The target is an RNA-binding protein from Actinomycetes, or possibly one domain of it.

Target sequence: MYVQTSYLPATKEIRDLLTELLDRDIQVSPSTPLAPTPNNPCTVAVYVDDTLQVTSVIAFDLALSAHAGAAIGLVPVTGAQAAIEERVLSETLRENVYEVLNIAASLFNKDGATHVRLYDAHHIGNPLPGDVLARALTLGRREDLAVEVGGYGPGRLSVVLVA

Starting nanobody, numbered sequentially along the chain: EVQLVESGGGLVQAGGSLRLSCAASGFTVSSARMGWYRQAPGKQRVVVASITRAGRPFYANSVKGRFTISRDNAKNTVYLQMNSLKPEDTAVYYCARIERRGDVELISWGQGTQVTVSS

Predicted complex (target, then binder):
């Protein structure tokens, strides 16, 4: 383990990763912090270091979960739109979002920073444990972005360092 | 004219392996996202694997760890290496070229190649 704090990814690095994974034009812009609530369901990924300490959280709102999950898995945009309207991701879309979030761990593994891996993802439709919610709402070191997935549509993400 | 020709299908015992090939003409395989789809009788055609223009693979969860997509730009060919085959993998496998033009997704399909996995 290096003696470094967790790395906060730059906006460009987040855009570039999504572009590579989704093979789509990706536009990003600043947004407000994403607050996972029953009225704003999110996929919430928890990342840990080699000692199993939580270092960071990434949250995708429902729209980004559907659009990114569809784009990476070659699901038509109508399948993403249906998931958004129904407020439920299919098993396929959930698995695809998990894949995106698993690969997204690489955003933190840079320049001698603490090595980080995906510990778990809390899927839309499941209760979000209170400690995970608190971490997602941590102020300070975070990136909060509006994302446009070319050919699919908009969504929001937050990357939050907690350690 | 875009043309995709699959080969390498056949009958194989469970636990066996097959390598599918997709020979492409009319475009360069690295200029488009390429995919393998499969269709079991009476079911929808679903994605199995894809490879982005940059060369990054994606796999359906049901085949992850068992199948490997790759491409050979010099031969203009995309491959699907299928290991540890199961009877559930029985389907017609299609090579696909996936492109977006604006908001429209365009998919070019091959003829398909039958894969049958016996128990």
């Amino acid at each position: 383990m290096y003696v470094q704090t967790s790395y906060l990814p730059a906006t460009k690095e987040i855009r570039d990763l999504l572009t590579e994974l989704l093979d789509r034009d990706i536009q990003v812009s600043p947004s407000t912090p994403l607050a996972p609530t029953p009225n704003n369901p999110c996929t919430v990924a928890v990342y840990v270091d080699d000692t199993l300490q939580v270092t960071s959280v990434i949250a995708f709102d429902l729209a980004l979960s559907a659009h990114a999950g569809a784009a990476i898995g070659l699901v038509p945009v109508t399948g993403a739109q249906a998931a958004i309207e129904e407020r439920v991701l299919s098993e396929t879309l959930r698995e695809n979002v998990y894949e995106v979030l698993n690969i997204a761990a690489s955003l933190f593994n840079k320049d001698g920073a603490t090595h980080v891996r995906l510990y778990d993802a809390h899927h839309i439709g499941n209760p979000l444990p209170g400690d995970v919610l608190a971490r997602a709402l941590t102020l300070g070191r975070r990136e909060d972005l509006a994302v446009e997935v070319g050919g699919y549509g908009p969504g929001r993400l937050s990357v939050v360092l907690v350690a | 004219e875009v043309q995709l020709v699959e080969s390498g299908g056949g009958l194989v015992q469970a636990g066996g392996s097959l390598r599918l090939s997709c020979a492409a003409s009319g475009f360069t395989v690295s200029s488009a996202r390429m995919g393998w789809y499969r269709q079991a009788p009476g079911k929808q055609r679903v994605v199995v694997a894809s490879i982005t223009r940059a060369g990054r693979p994606f796999y359906a969860n049901s085949v992850k760890g068992r199948f490997t997509i790759s491409r050979d730009n010099a031969k203009n060919t995309v491959y699907l290496q299928m290991n540890s085959l199961k009877p559930e993998d029985t389907a017609v496998y299609y090579c696909a070229r996936i492109e977006r033009r604006g908001d429209v997704e365009l998919i070019s399909w091959g003829q398909g190649t039958q894969v049958t996995v016996s128990s």

All the structures and binding outcomes described here come from computation, and none has been measured.

## Round 1: position 52

Binder threonine 52, in CDR2, rests against the target's Asp23 and is changed to methionine. Predicted binding deteriorates sharply versus the starting design.

Met52 only grazes target Glu20, Leu21 and Asp23, and the neighbouring binder residue, Arg53, loses its backbone hydrogen bond to Asp23. In this design the longer side chain seems to unseat the loop. The starting sequence remains the working design.

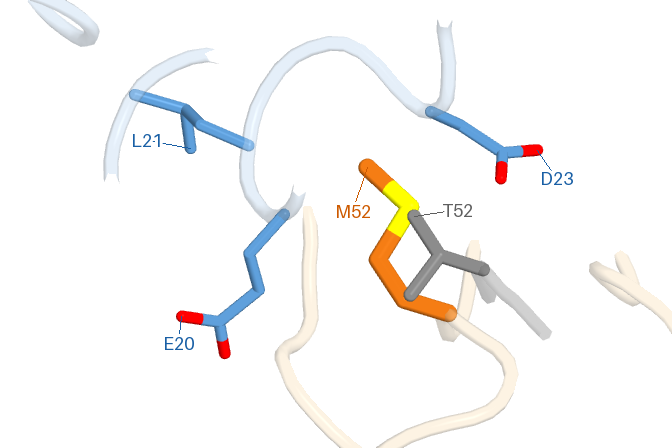
Threonine 52 to methionine, with the old side chain in gray, the new one in orange, and target Glu20, Leu21 and Asp23 in blue. Throughout, dashed lines are the polar contacts of just the one model drawn; a bond that most other predictions lack is treated as absent in the text.

## Round 2: positions 50, 53 and 56

Three CDR2 substitutions come together: serine 50 to methionine, arginine 53 to asparagine and arginine 56 to histidine. Ser50 lightly brushes target Ile72 and Leu74. Arg53 holds target Asp23 through packing, a salt bridge and a backbone hydrogen bond, while Arg56 pairs with target Glu20 and lies against Leu21. Adding these substitutions should make binding much weaker.

The variant cannot be placed reliably on the target. Removing two salt bridges at once is a plausible cause, but the three effects cannot be separated. None is kept.

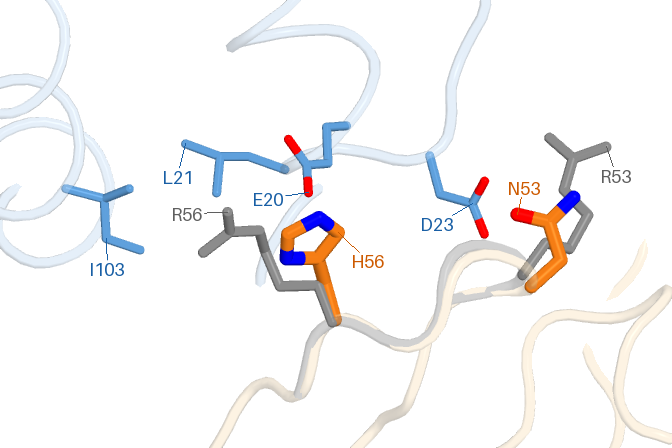
Arginine 56 to histidine and arginine 53 to asparagine, laid onto the earlier pose beside target Glu20, Leu21, Asp23 and Ile103.

## Round 3: position 103

In CDR3, aspartate 103, which just reaches target Gly151, is changed to glycine. The predicted consequence is that binding worsens.

Gly103 makes no consistent contact with the target. Losing so faint a contact hardly explains the result, though glycine may leave the loop more flexible and costlier to order. Asp103 stays.

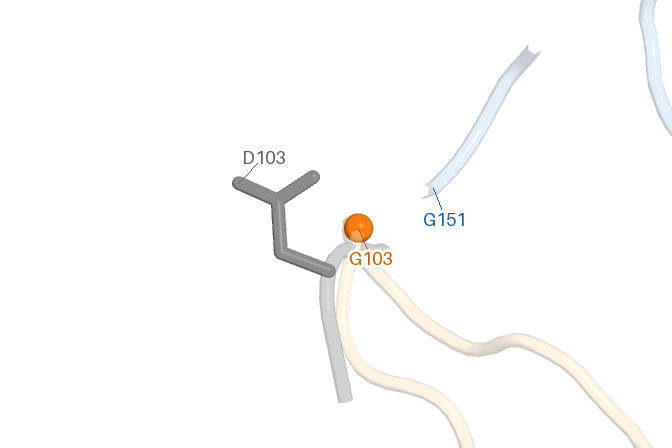
Aspartate 103 to glycine, near target Gly151.

## Round 4: positions 52, 98 and 100

This round changes threonine 52 to histidine and, in CDR3, isoleucine 98 to tyrosine and arginine 100 to glutamate. The old residues lie against target Asp23, Leu74 and Arg24, respectively. Together the substitutions make computed binding far weaker.

No dependable model of the complex emerges. Glutamate ought to complement the target's Arg24, so the new rings may be crowding the interface, but no single substitution can be blamed. The working design is unchanged.

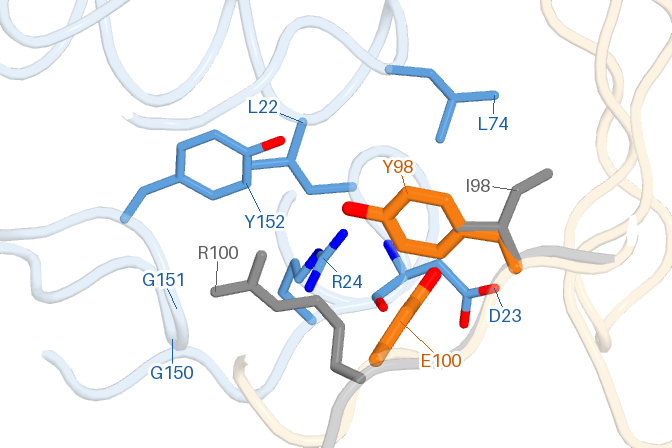
Arginine 100 to glutamate and isoleucine 98 to tyrosine, laid onto the earlier pose near target Asp23, Arg24, Leu74 and Tyr152.

## Round 5: position 100

Binder arginine 100 presses against target Arg24, putting two positive charges close together, and is changed to phenylalanine. According to the structural model, this increases binding to the target.

Phe100 still lies against Arg24, and binder Arg53 gains a hydrogen bond to the backbone of target Asp23. The likely benefit is that a neutral ring keeps the packing without the repulsion, and aromatic faces are generally good partners for arginine. Phe100 enters the working design.

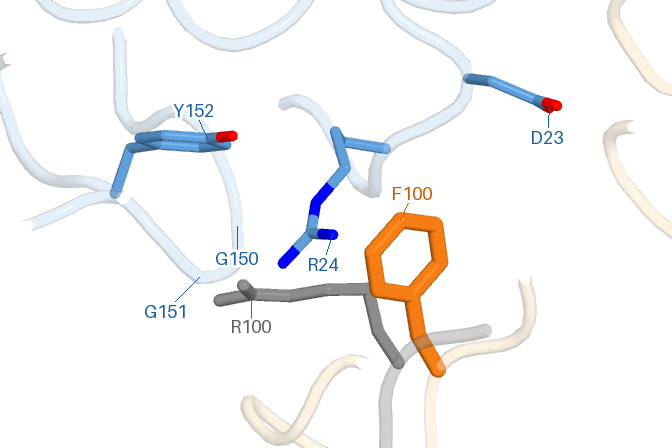
Arginine 100 to phenylalanine, among target Asp23, Arg24, Gly150, Gly151 and Tyr152.

## Round 6: position 105

Next is glutamate 105 to aspartate, in CDR3. Glu105 paired with target Arg24 in the starting complex, but in the working design it only skims target Leu74. Given this substitution, the binder is expected to bind better.

Asp105 forms a salt bridge with Arg24. Binder Tyr37 now meets target Leu74 and binder Phe100 reaches target Asp25, although binder Arg33 comes close to the like charge of Arg24. The shorter acid probably places its carboxylate better for the ion pair. Asp105 is carried forward.

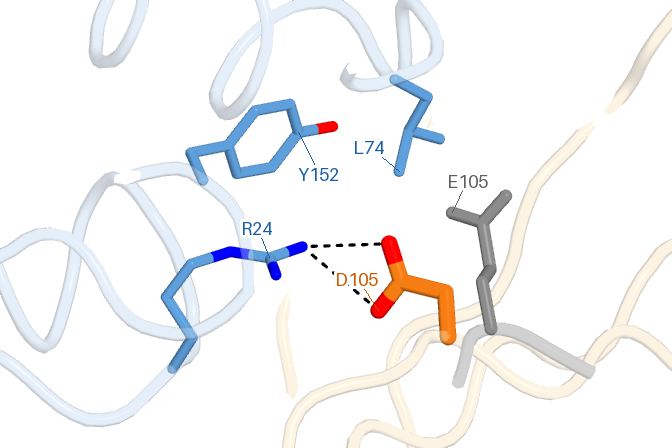
Glutamate 105 to aspartate, with target Arg24, Leu74 and Tyr152.

## Round 7: position 50

Binder serine 50, in marginal contact with target Leu74, is changed to phenylalanine. Modelled binding deteriorates greatly versus the working design.

Phe50 settles against target Ile72, and binder Phe58 picks up target Glu99. However, binder Arg33 loses its hydrogen bond to the backbone of target Ala71, and both Arg33 and the framework's Val47 come away from target Leu74. The ring appears to make its own contact by displacing more valuable ones. Ser50 is retained.

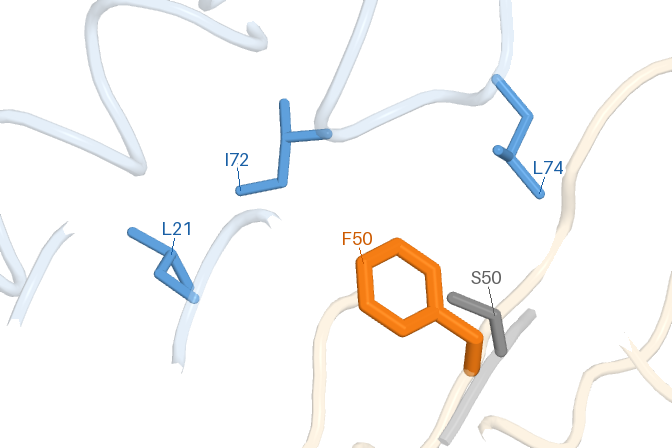
Serine 50 to phenylalanine, beside target Leu21, Ile72 and Leu74.

## Round 8: position 53

Arginine 53 to asparagine is now tried alone. This binder residue lies along target Asp23, forming both a salt bridge and a backbone hydrogen bond with it. Adding the substitution is predicted to make binding much weaker.

The model finds no convincing placement for the variant. Asparagine is short and neutral, so the lost charge pairing is the likely cause, and it could have been enough to account for round 2. Arg53 stays.

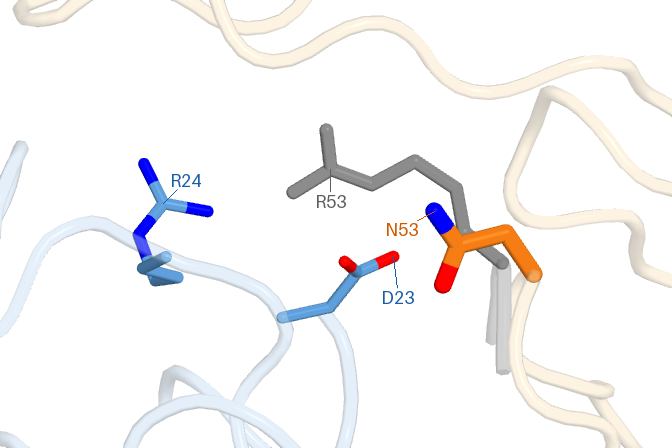
Arginine 53 to asparagine, near target Asp23 and Arg24.

## Round 9: positions 33, 98 and 100

The substitutions are arginine 33 to lysine, isoleucine 98 to proline and phenylalanine 100 to asparagine. Arg33, in CDR1, donates hydrogen bonds to the target backbone at Ala71 and Ile72 and touches Asp23 and Leu74. Ile98 also meets target Leu74, and Phe100 covers target Arg24, Asp25, Gly150 and Gly151. For this combination, the prediction is that binding worsens severely.

The pose is too uncertain to read contacts from. Lysine has less hydrogen-bonding capacity, proline constrains the backbone and asparagine lacks an aromatic surface, so any of them could contribute. All three are dropped.

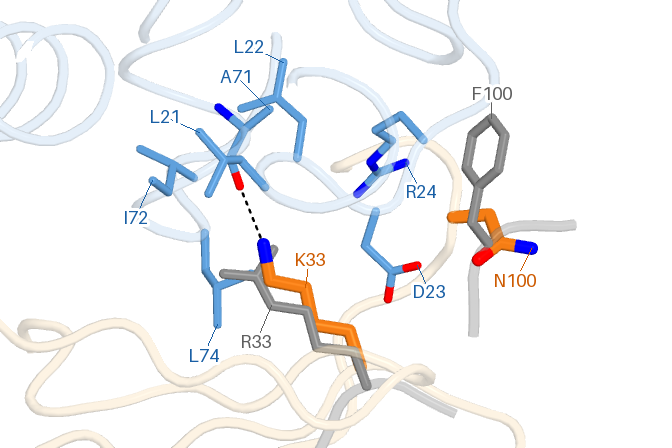
Arginine 33 to lysine and phenylalanine 100 to asparagine, near target Asp23, Arg24, Ala71, Ile72 and Leu74.

## Round 10: positions 56, 103 and 105

Here the binder changes arginine 56 to tyrosine, aspartate 103 to glycine and aspartate 105 to asparagine. Arg56 pairs with target Glu20 and touches Leu21, Asp103 grazes target Gly151, and Asp105 pairs with target Arg24. The set makes predicted binding weaker.

Tyr56 lies across target Glu20, Leu21 and Ile103, and binder Thr52 gains a hydrogen bond to the Glu20 backbone. Gly103 remains peripheral. Asn105 holds target Arg24 by a hydrogen bond instead of a salt bridge, binder Tyr37 and Val47 leave target Leu74, and Phe100 leaves target Asp25. Losing two ion pairs and this packing may outweigh the gains. The set is not adopted.

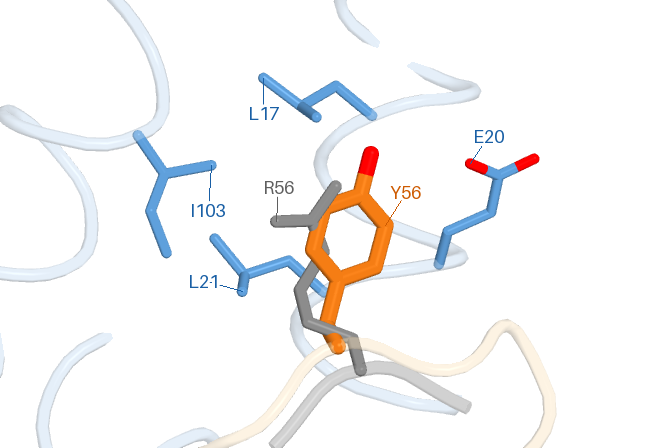
Arginine 56 to tyrosine, with target Leu17, Glu20, Leu21 and Ile103.

## Round 11: position 33

Arginine 33 to lysine is tried by itself, keeping the charge of the binder residue that bonds to the target backbone at Ala71 and Ile72. According to the structural model, it greatly decreases binding.

Lys33 still touches target Asp23 and Leu74 but makes neither hydrogen bond. Binder Phe100 also gains contact with target Asp23 while losing Asp25, Gly150 and Gly151. Charge alone seems insufficient here: arginine's flat guanidinium group can span two carbonyls in a way that lysine's single amine apparently cannot. Arg33 is retained.

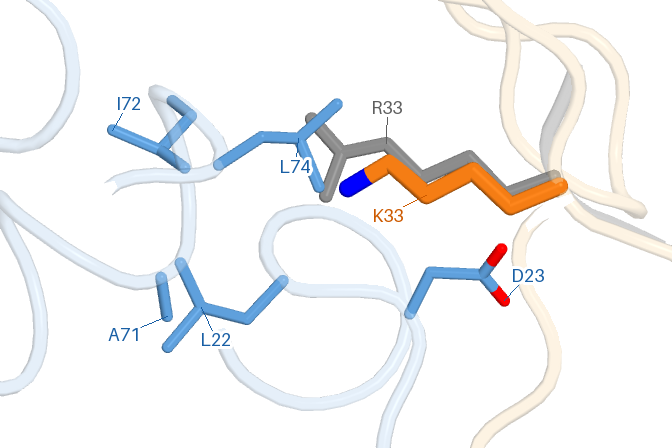
Arginine 33 to lysine, among target Leu22, Asp23, Ala71, Ile72 and Leu74.

## Round 12: position 50

Binder serine 50, at the edge of target Leu74, is changed to lysine. With this substitution, the binder is expected to bind far worse.

There is no trustworthy pose to inspect. A long, charged side chain probably fits poorly near the target's leucine, and the phenylalanine result likewise suggests that room is limited. The working design keeps serine.

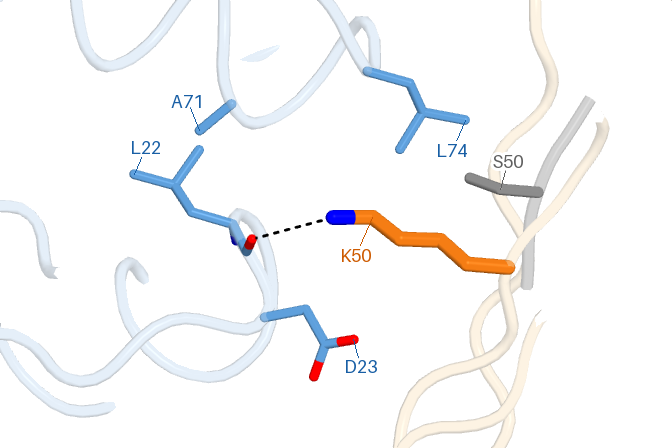
Serine 50 to lysine, near target Leu22, Asp23, Ala71 and Leu74.

## Round 13: position 52

Binder threonine 52, still resting on target Asp23, is changed to tyrosine. Computed binding falls far below that of the working design.

Tyr52 lies against target Leu21 and hydrogen-bonds to its backbone. Binder Arg33 moves clear of target Arg24 but loses its bond to Ala71, and binder Arg53 loses its backbone bond to target Asp23, as in round 1. The rigid ring probably pushes these anchors out of position. Thr52 stays.

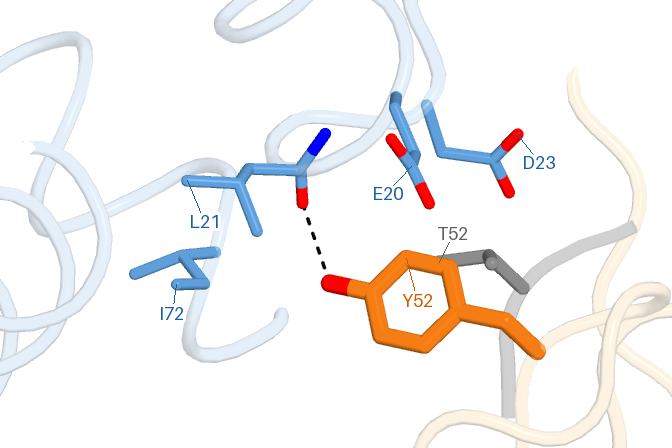
Threonine 52 to tyrosine, with target Glu20, Leu21, Asp23 and Ile72.

## Round 14: position 52

Threonine 52 to methionine returns at the contact with target Asp23, this time in a binder carrying Phe100 and Asp105. By the model's account, adding it should leave binding about the same.

Met52 keeps the contact with Asp23, and binder Arg53 keeps its backbone hydrogen bond. The contrast with round 1 suggests that the revised CDR3 steadies the complex enough to accommodate a flexible side chain here. With no clear gain, threonine is kept.

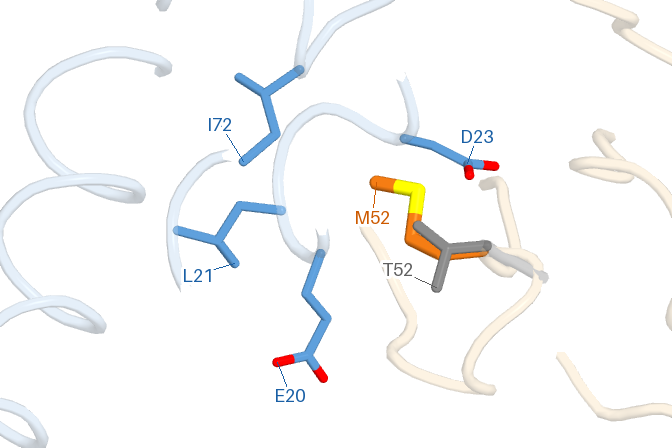
Threonine 52 to methionine, beside target Glu20, Leu21, Asp23 and Ile72.

## Round 15: positions 50, 53 and 56

Binder serine 50, arginine 53 and arginine 56 are each changed to tyrosine. The serine brushes target Leu74, and the arginines form salt bridges with target Asp23 and Glu20, respectively. The computed consequence is that binding worsens.

Tyr50 touches target Ile72 and Leu74 and bonds to the Ile72 backbone. Tyr53 keeps only the backbone bond to Asp23, and Tyr56 rests on target Leu21. Binder Arg33 leaves target Ala71, Ile72 and Leu74 for a salt bridge with Asp23 and a bond to the Leu22 backbone. This rearranged network seems only partly to replace the original, and the tyrosines are not kept.

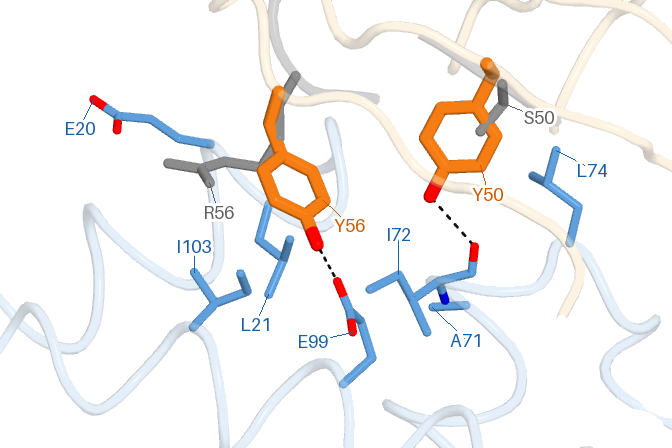
Arginine 56 to tyrosine and serine 50 to tyrosine, near target Glu20, Leu21, Ala71, Ile72 and Leu74.

## Round 16: positions 56, 58 and 103

This round combines arginine 56 to tyrosine, phenylalanine 58 to tryptophan and aspartate 103 to glycine. Arg56 engages target Glu20 and Leu21; Phe58, also in CDR2, sits on target Ile72, Gly73 and Asn96; and Asp103 skims target Gly151. Together they make predicted binding stronger.

Trp58 keeps the old ring's contacts and adds a hydrogen bond to Asn96. Tyr56 covers target Glu20, Leu21 and Ile103, binder Thr52 bonds to the Glu20 backbone, and Gly103 still only skims the target. The Glu20 salt bridge is lost, along with the one between binder Lys64 and target Glu99 and the contact of binder Tyr37 with target Leu74.

Round 10 shared Tyr56 and Gly103, so the difference could come from gaining Trp58, keeping Asp105, or both. All three substitutions join the working design.

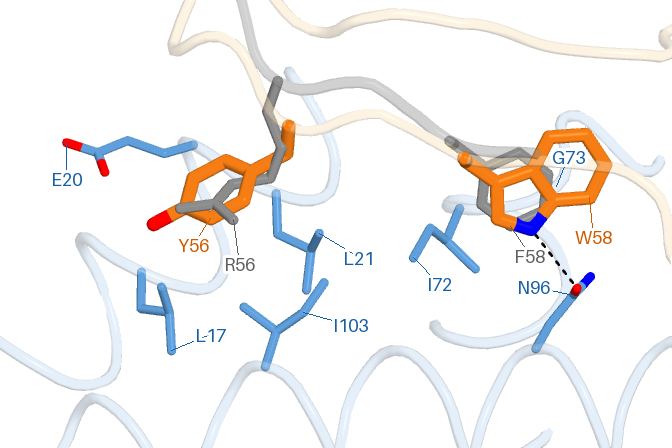
Phenylalanine 58 to tryptophan and arginine 56 to tyrosine, with target Glu20, Leu21, Ile72, Gly73, Asn96 and Ile103.

## Round 17: position 52

Binder threonine 52, which now bonds to the backbone of target Glu20 as well as touching Asp23, is changed to valine. According to the structural model, binding is essentially unaffected.

Val52 has nearly the same shape and keeps the Asp23 contact without the hydrogen bond. Fit therefore seems to matter more here than the hydroxyl does. Thr52 remains in the working design.

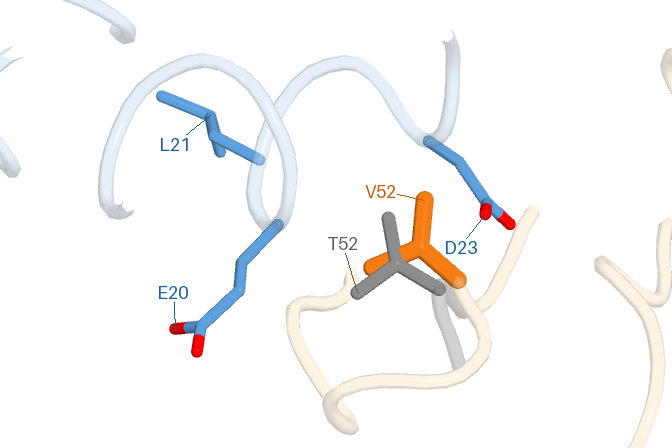
Threonine 52 to valine, beside target Glu20, Leu21 and Asp23.

## Round 18: position 58

Binder tryptophan 58, which covers target Ile72, Gly73 and Asn96 and hydrogen-bonds to the last, is changed to serine. Given this substitution, the binder is expected to bind less well.

Ser58 bonds to the Ile72 backbone, but the ring's contacts disappear, as does the bond from binder Thr52 to target Glu20. One small polar contact apparently cannot replace a broad aromatic surface. Trp58 is kept.

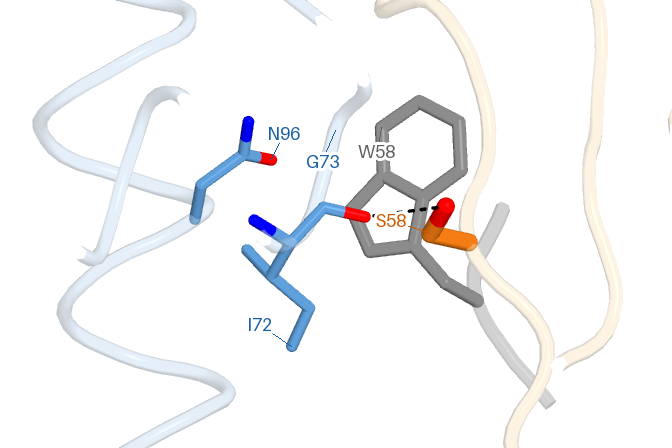
Tryptophan 58 to serine, with target Ile72, Gly73 and Asn96.

## The resulting design

The best design is the one from round 16, predicted to bind far better than the start and with a confidently modelled interface. It carries arginine 56 to tyrosine, phenylalanine 58 to tryptophan, arginine 100 to phenylalanine, aspartate 103 to glycine and glutamate 105 to aspartate.

Final sequence: EVQLVESGGGLVQAGGSLRLSCAASGFTVSSARMGWYRQAPGKQRVVVASITRAGYPWYANSVKGRFTISRDNAKNTVYLQMNSLKPEDTAVYYCARIEFRGGVDLISWGQGTQVTVSS

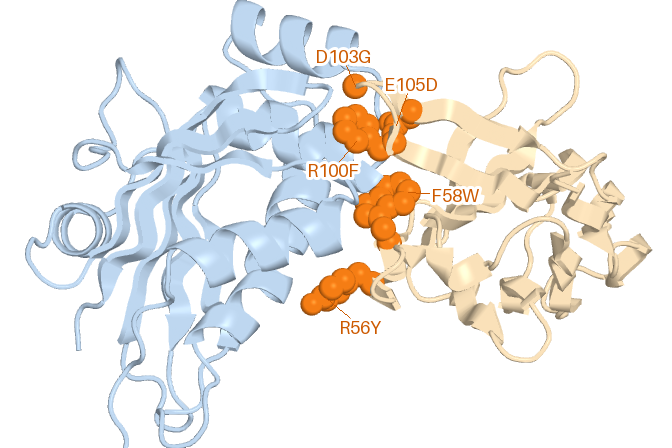
The whole final complex, with the target in pale blue, the binder in pale orange and the side chains that differ from the start as orange spheres.

## What this target wants from a binder

The predictions favor two arginine anchors on the binder: Arg33 for the target backbone at Ala71 and Ile72, and Arg53 for target Asp23. Around target Arg24, they favor a neutral aromatic at binder position 100 and a short acid at 105, each supported by a single substitution.

They also favor a large aromatic at binder position 58, over target Ile72, Gly73 and Asn96. Tyr56 fits against the target's helices, though its own contribution is never isolated, and binder Val47 and Ile98 supply hydrophobic contact with target Leu74. Gly103 earns no separate credit, since alone it weakens predicted binding in the starting design.

Binder position 50 is best left small. Position 52 suits threonine or valine, while tolerance of methionine depends on the rest of the binder. The predictions argue against bulky rings at either site, a positive charge at position 100, and new contacts made at the expense of the two arginine anchors.